The target is the toxin component of a bacterial toxin-antitoxin system.

Target sequence: MEIHWSDEKNDLLKQKFGFGFERIVIALSEGMLLDDRRHVNIERYAHQRQLVVEIEGYAFIVPYVETERGVFLKTFFPSRKAVRSREQEQTWQ

Starting nanobody (numbered sequentially along the chain): QVQLVESGGGLVQPGRSLRLSCAASGYTVSGSSMAWYRQAPGKQRELVASILSAGLKIYADSVKGRFTISRDNGKNTVYLQMNSLKPEDTAVYYCNVITRGYWGQGTQVTVSS

A model of the two together, with the target as the first chain:
């Protein structure tokens, strides 16, 4: 099972944000997955899900779909909400 | 009422294997995002492996190629197969439901001569 994406979309994201989906993969390997949830509009987007991933203190929303061989990352964009749930659960302070 | 019960820890020599289990009750592991974390004394809790709702498996670089996460939906259980264990793998291992923040009690793994 693999993570994949459109190379064309990835190039556009790199131009826009200075990084592409590869940075999302790194964040996942670092344990920065905050949420894996259904799309809020399940009537229109029933087969889409969203990863919420923390990168340098900011949350990014990563819409994706399940494919036969893995997951296809569609895009990503920053969330306006602050990242808070992981620090509250870790009992470090 | 959700419970996660980790088991399978113990004392083993370097190079040996262990298999950890996380038995869930009150929560269905199929189609969910589950993870194994570990915490060594004096260190922060860190990701070891996760399995997403779609079944995608993700590993920390330090364990990639040695550890395998899996799930058995029939037993409502998530596993961590740990091969080629090193002293650096010594820690308490915790099972976690990412989307709900549920944690187990932990199981101790000690890798020592």
């Amino acid at each position: 099972m693999e993570i994949h994406w459109s190379d064309e979309k990835n190039d556009l994201l790199k131009q826009k944000f200075g990084f592409g989906f590869e940075r999302i993969v790194i964040a996942l390997s670092e344990g920065m997955l905050l949420d894996d949830r259904r799309h809020v509009n399940i009537e229109r987007y029933a087969h889409q899900r969203q990863l919420v991933v923390e990168i340098e203190g900011y949350a990014f929303i990563v819409p994706y779909v399940e494919t036969e061989r893995g997951v296809f990352l569609k895009t990503f964009f920053p969330s306006r909400k602050a990242v808070r749930s992981r620090e509250q659960e870790q009992t470090w302070q | 009422q959700v419970q996660l019960v980790e088991s399978g820890g113990g004392l083993v020599q370097p190079g040996r294997s262990l298999r950890l289990s996380c038995a869930a009750s009150g929560y269905t592991v199929s189609g969910s995002s589950m993870a194994w974390y570990r915490q060594a004394p004096g260190k922060q809790r860190e990701l070891v492996a996760s399995i997403l709702s779609a079944g995608l498996k993700i590993y920390a670089d330090s364990v990639k190629g040695r550890f395998t996460i899996s799930r058995d939906n029939g037993k409502n259980t998530v596993y961590l197969q740990m091969n080629s264990l090193k002293p650096e793998d010594t820690a308490v291992y915790y099972c976690n439901v990412i989307t709900r923040g549920y944690w187990g009690q932990g199981t101790q793994v000690t890798v020592s001569s």

Every structure and binding outcome below comes from computation, and none was measured.

## Variant 1

The binder swaps L52->Y + A54->K + T99->K ranked far lower than the starting design, the initial baseline. In CDR2, L52 had grazed target L33, D36 and L51, and A54 had rested against target E66; T99 in CDR3 had brushed target D35 and D36. Both lysines might have complemented nearby acids, but the model could not place the binder reliably. Added bulk is a possible cause.

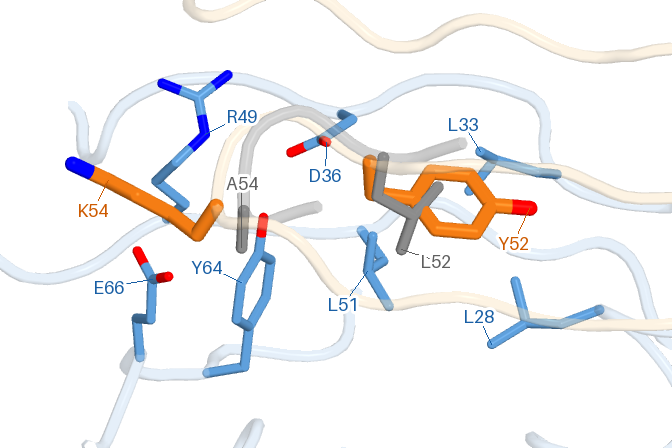
L52->Y + A54->K near target L33, D36, L51 and E66, with old side chains gray, new ones orange and target residues blue. Each close-up shows one of several predicted models, with close polar atoms joined by dashes; the text goes by what most predictions agree on, which may be fewer bonds.

## Variant 2

S33->Q alone, in CDR1, lowered predicted affinity sharply. The serine had hydrogen-bonded to target D36, whereas glutamine lay against that residue and bonded to its backbone. Since contact persisted, the longer side chain may simply have been too large for the site.

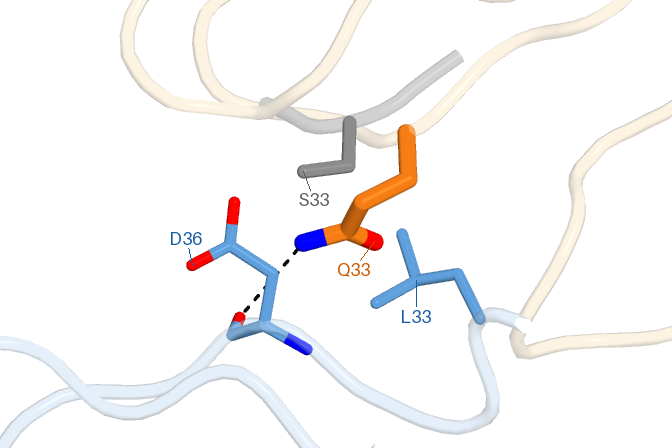
S33->Q beside target L33 and D36.

## Variant 3

With L56->T + Y59->F in CDR2, the design ranked lower. Leucine had covered target M1, E2, I3 and V71, while threonine reached only I3 and V71. Either aromatic residue at 59 only skimmed target S29, and binder S53 gained a hydrogen bond to target Y64. Reduced hydrophobic coverage at 56 is the likelier explanation, although the swaps were not separated.

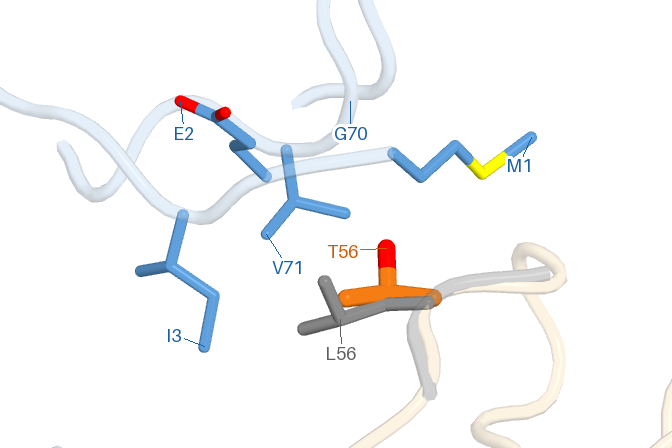
L56->T with target M1, E2, I3 and V71.

## Variant 4

S53->Q + I98->A + G101->N left the ranking about the same. In CDR2, S53 had hydrogen-bonded to target D36 and R49; glutamine kept the R49 bond and the main-chain bond to D36, but lost the side-chain bond to D36. In CDR3, alanine gave up most of I98's contact with target L33, and N101 brushed target E89. New hydrogen bonds from binder S32 and Y37 to the backbone of target D36 and G31, respectively, may have offset the losses. The baseline was retained.

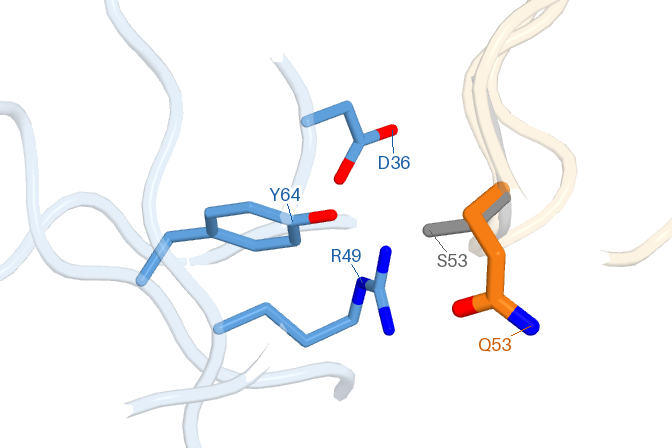
S53->Q with target D36, R49 and Y64.

## Variant 5

Predicted affinity was much lower for L52->R + A54->R. No dependable binding pose emerged. Target D36 and E66 offered opposite charges, but two long, charged side chains may not fit where leucine and alanine had sat, particularly beside the nonpolar target L33 and L51.

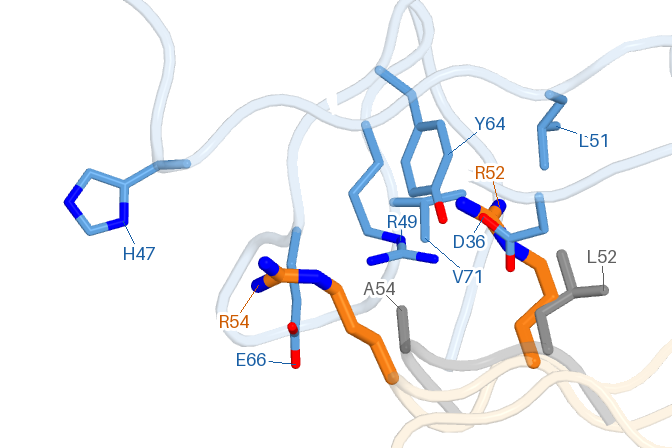
L52->R + A54->R laid onto the baseline's pose, near target D36, L51, Y64 and E66.

## Variant 6

The pair S33->T + L52->F also ranked far lower, and the binder's position became uncertain. Threonine kept the hydroxyl group that serine had offered target D36 but added a methyl branch, while phenylalanine put a rigid ring near target L33 and L51. Either could have crowded this region.

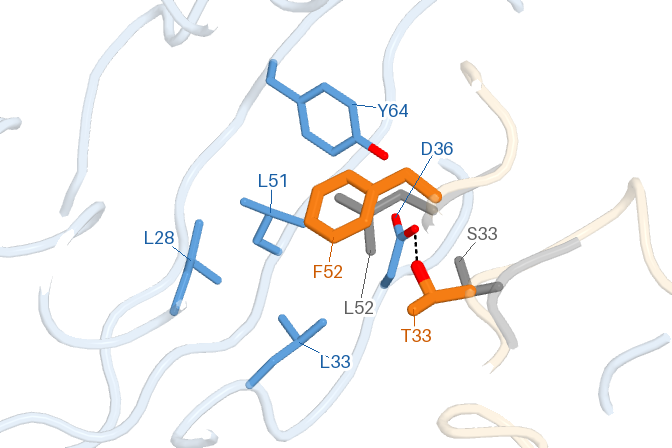
S33->T + L52->F with target L33, D36, L51 and Y64.

## Variant 7

S33->D + L56->G + G101->N gave far lower predicted affinity. The complex could not be modelled with confidence. Aspartate would put a negative charge beside target D36, and glycine removed the side chain that had covered target M1, I3 and V71. Both are plausible causes, whereas G101 had made no consistent contact to lose.

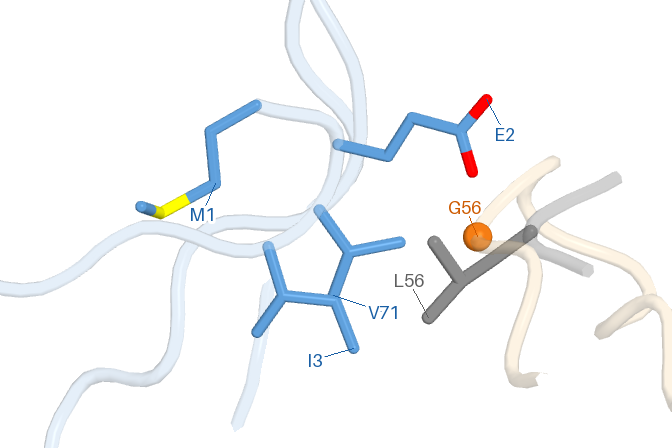
L56->G with target M1, E2, I3 and V71.

## Variant 8

For S53->D + I98->V + T99->D, the ranking was essentially unchanged. D53 formed a salt bridge with target R49 and kept its main-chain bond to target D36. V98 contacted target L34 as well as L33, and binder L52 settled against target L51. However, D99 sat close to the like-charged target D35, which may have cancelled these gains. None of the swaps was kept.

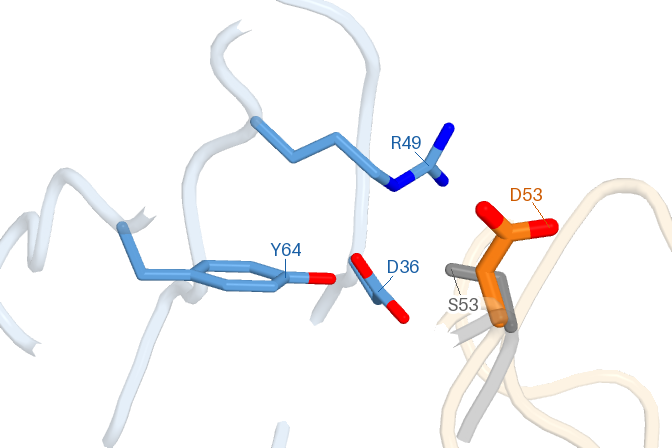
S53->D with target D36, R49 and Y64.

## Variant 9

The single swap L52->I ranked higher. Where leucine had made only glancing contacts, isoleucine lay against target Y64. Binder Y37 gained a hydrogen bond to the backbone of target G31, and binder S53 leaned on target R49 while losing its side-chain bond to D36. The two isomers differ in where they branch, which suggests that shape improved the fit. This variant became the baseline.

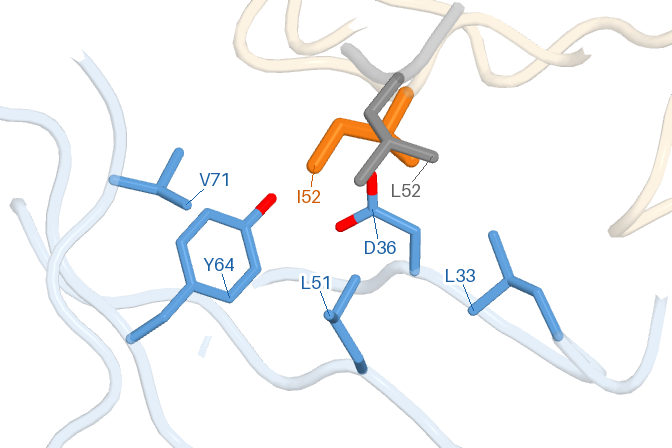
L52->I with target L33, D36, L51 and Y64.

## Variant 10

Against the new baseline, S33->V + L56->K + T99->G ranked far lower. Its docking was unreliable. Valine could not reproduce serine's hydrogen bond to target D36, lysine brought charge to the largely nonpolar patch of target M1, I3 and V71, and glycine removed the side chain resting on target D35. Their separate effects are unknown.

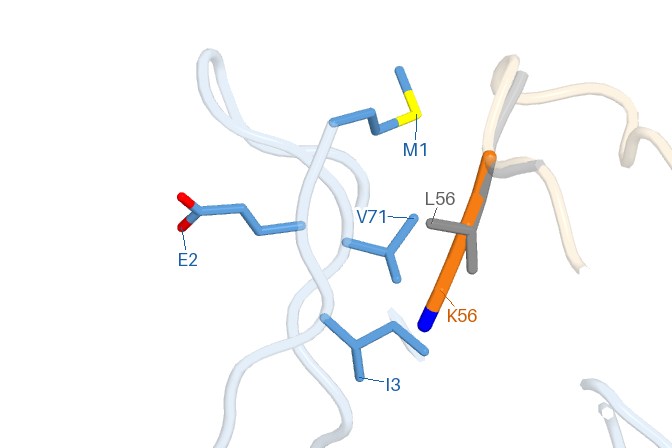
L56->K laid onto the baseline's pose, near target M1, E2, I3 and V71.

## Variant 11

Predicted affinity fell steeply with S33->V + A54->R + T99->H. Again the model settled on no arrangement. Each swap enlarged a residue already touching the target, at D36, E66 and D35 respectively, so crowding is a reasonable inference.

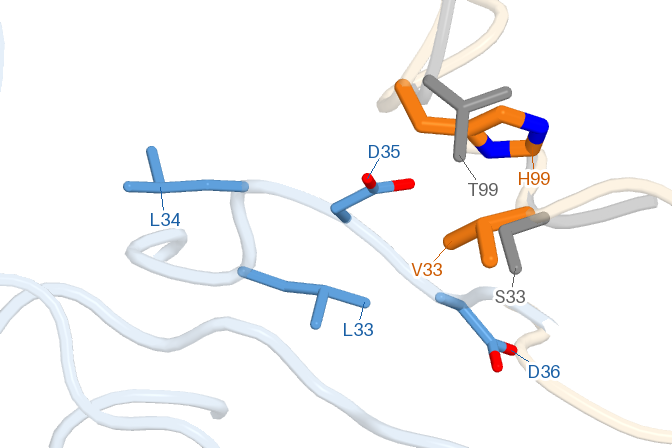
S33->V + T99->H laid onto the baseline's pose, near target L33, L34, D35 and D36.

## Variant 12

S33->R + I58->S + Y59->S ranked far below the baseline. No trustworthy complex was obtained. Arginine could in principle pair with target D36, but it is much longer than the serine it replaced. In CDR2, the new serines removed the hydrophobic contact of I58 with target L28 and the ring near target S29, both on a helix. Crowding and lost contact may each have contributed.

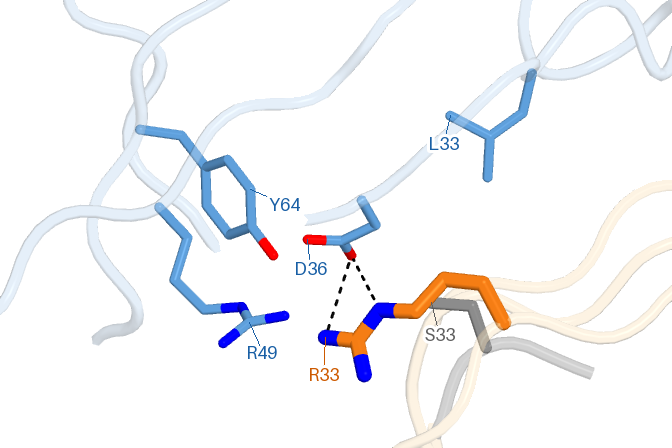
S33->R with target L33, D36, R49 and Y64.

## Variant 13

With S53->A + T99->S, predicted affinity was higher. Alanine preserved both the main-chain bond to target D36 and the contact with target R49, so the hydroxyl at 53 appeared dispensable. S99 stayed against target D35 and added a hydrogen bond to it, perhaps because an unbranched side chain orients its hydroxyl more freely. Neither swap was tried alone, and both entered the baseline.

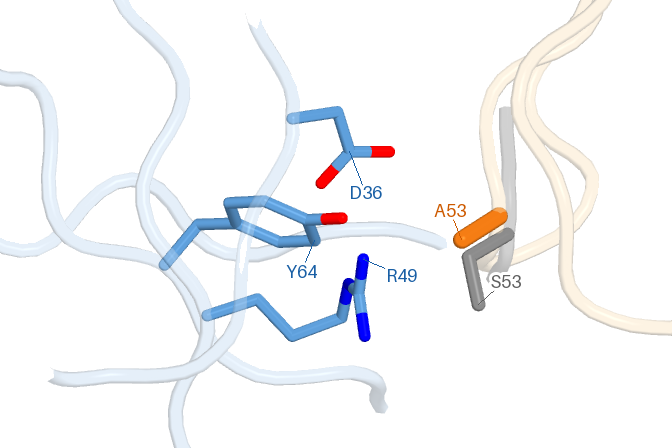
S53->A with target D36, R49 and Y64.

## Variant 14

A lower ranking followed I58->L + R100->S + G101->S. Leucine still contacted target L28, but binder L56 lost touch with target V71. In CDR3, position 100 had no lasting contact before or after, and the faint contact of 101 with target E89 disappeared. A small shift in CDR2 is possible, but the contacts do not clearly explain the decline.

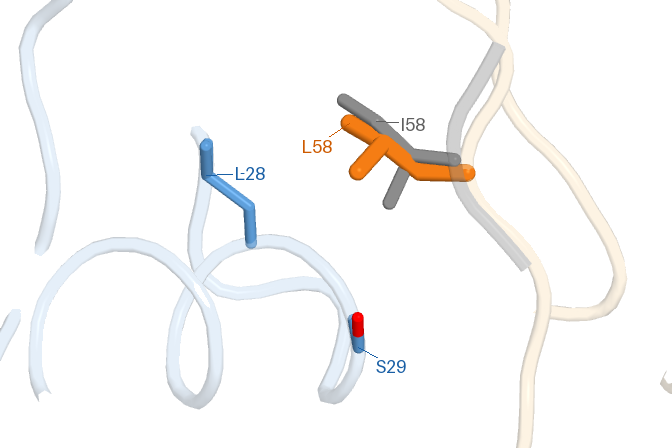
I58->L beside target L28 and S29.

## Variant 15

G31->D + S33->A + R100->H ranked higher. In CDR1, binder G31 had made no stable contact, whereas D31 hydrogen-bonded through its main chain to target R49. Alanine gave up serine's bond to target D36 and only grazed D36 and L33; H100, like the arginine, stayed clear of the target. Meanwhile binder S32 bonded to the backbone of target D36, I52 reached target L51, and I98 reached target L34. A smaller residue at 33 may have let its neighbors seat more closely, although no swap was isolated. All three were carried forward.

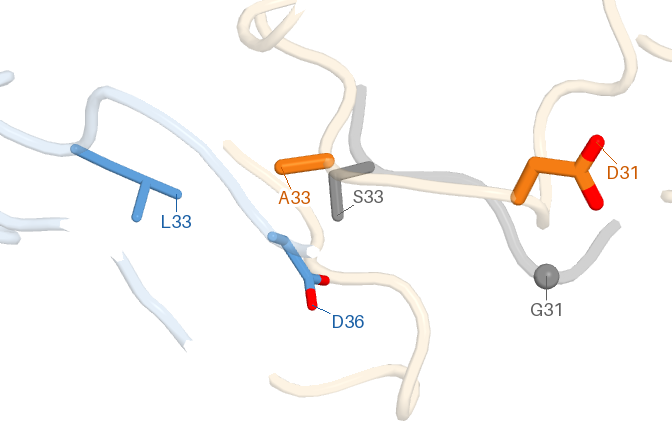
G31->D + S33->A, with target L33 and D36 drawn.

## Variant 16

I98->V + G101->N made little difference to predicted affinity. Valine maintained isoleucine's contacts with target L33 and L34, N101 brushed target E89, and binder framework residue L47 gained contact with target S29. Either branched hydrophobic residue seemed to serve at 98, and the baseline stood.

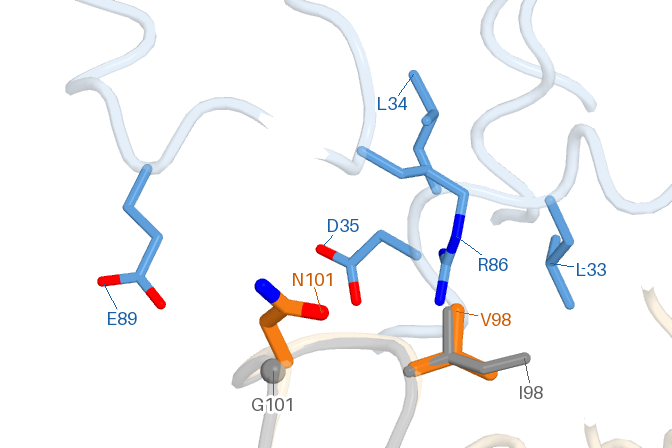
I98->V + G101->N with target L33, L34, D35 and E89.

## Variant 17

On its own, G101->N ranked about level with the baseline. Glycine had made no persistent contact, and asparagine only skimmed target E89 and W92, while binder A54 regained contact with target E66. Position 101 appeared too peripheral for this swap to matter, and it was not adopted.

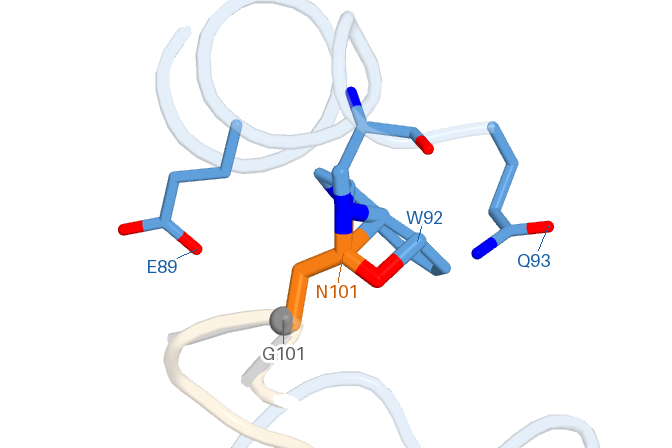
G101->N near target E89, W92 and Q93.

## Variant 18

Predicted affinity was far lower with A33->H. Histidine pressed against target L33, D35 and D36, making more contact than alanine had. As with glutamine, the extra contact probably reflected a side chain too large for the space, which could disturb the fit of neighboring residues.

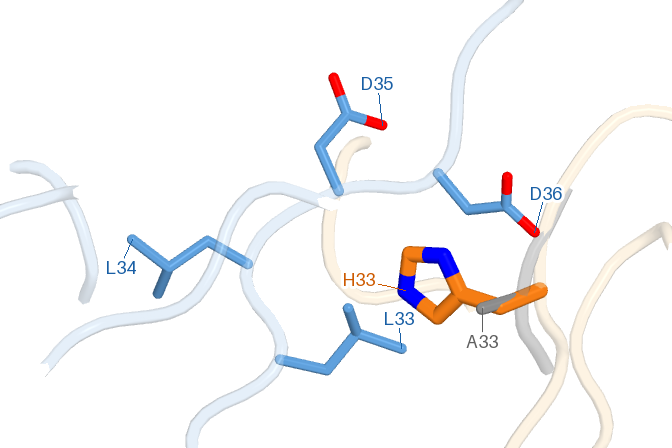
A33->H with target L33, L34, D35 and D36.

## The resulting design

The best design was variant 15, which carried G31->D + S33->A + L52->I + S53->A + T99->S + R100->H. It ranked far higher than the start, and its interface was predicted with confidence.

Final sequence: QVQLVESGGGLVQPGRSLRLSCAASGYTVSDSAMAWYRQAPGKQRELVASIIAAGLKIYADSVKGRFTISRDNGKNTVYLQMNSLKPEDTAVYYCNVISHGYWGQGTQVTVSS

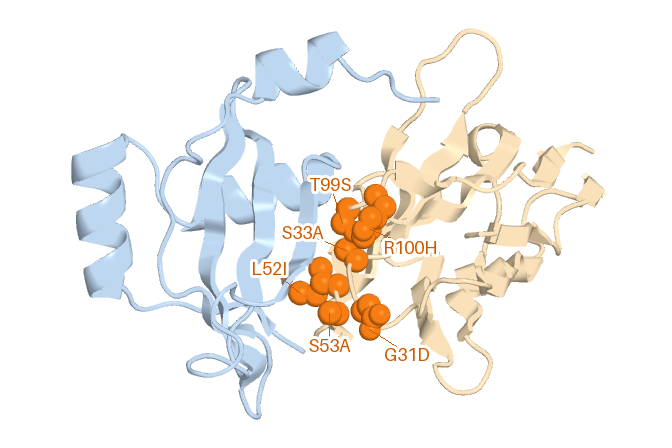
The final complex, with the target pale blue, the binder pale orange and side chains that differ from the start as orange spheres.

## What the predictions favor

The predictions favor compact side chains around the target strand holding D35 and D36. Binder position 33 was best served by alanine or serine: every larger residue accompanied a large drop, and glutamine and histidine each caused one alone. Backbone hydrogen bonds linked binder S32 and A53 to target D36, and binder D31 to target R49. Position 53 appeared tolerant, consistent with its reliance on the main chain. At 99, a small polar serine suited target D35.

Aliphatic residues supplied the surrounding contacts. Isoleucine at binder 52, against target L51 and Y64, was the only swap shown to help by itself. The predictions also favor keeping alanine at 54 near target Y64 and E66, leucine at 56 over target M1 and I3, isoleucine at 58 against target L28, and isoleucine or valine at 98 against target L33 and L34. Framework L47 rested on target G31, while binder positions 100 and 101 contributed little direct contact.

Above all, the predictions argue against bulk at binder 33. On weaker evidence from combined swaps, they also disfavor aromatic or charged residues at 52, small or polar replacements at 56, and long basic side chains at 54 or 99, despite the acidic target residues nearby.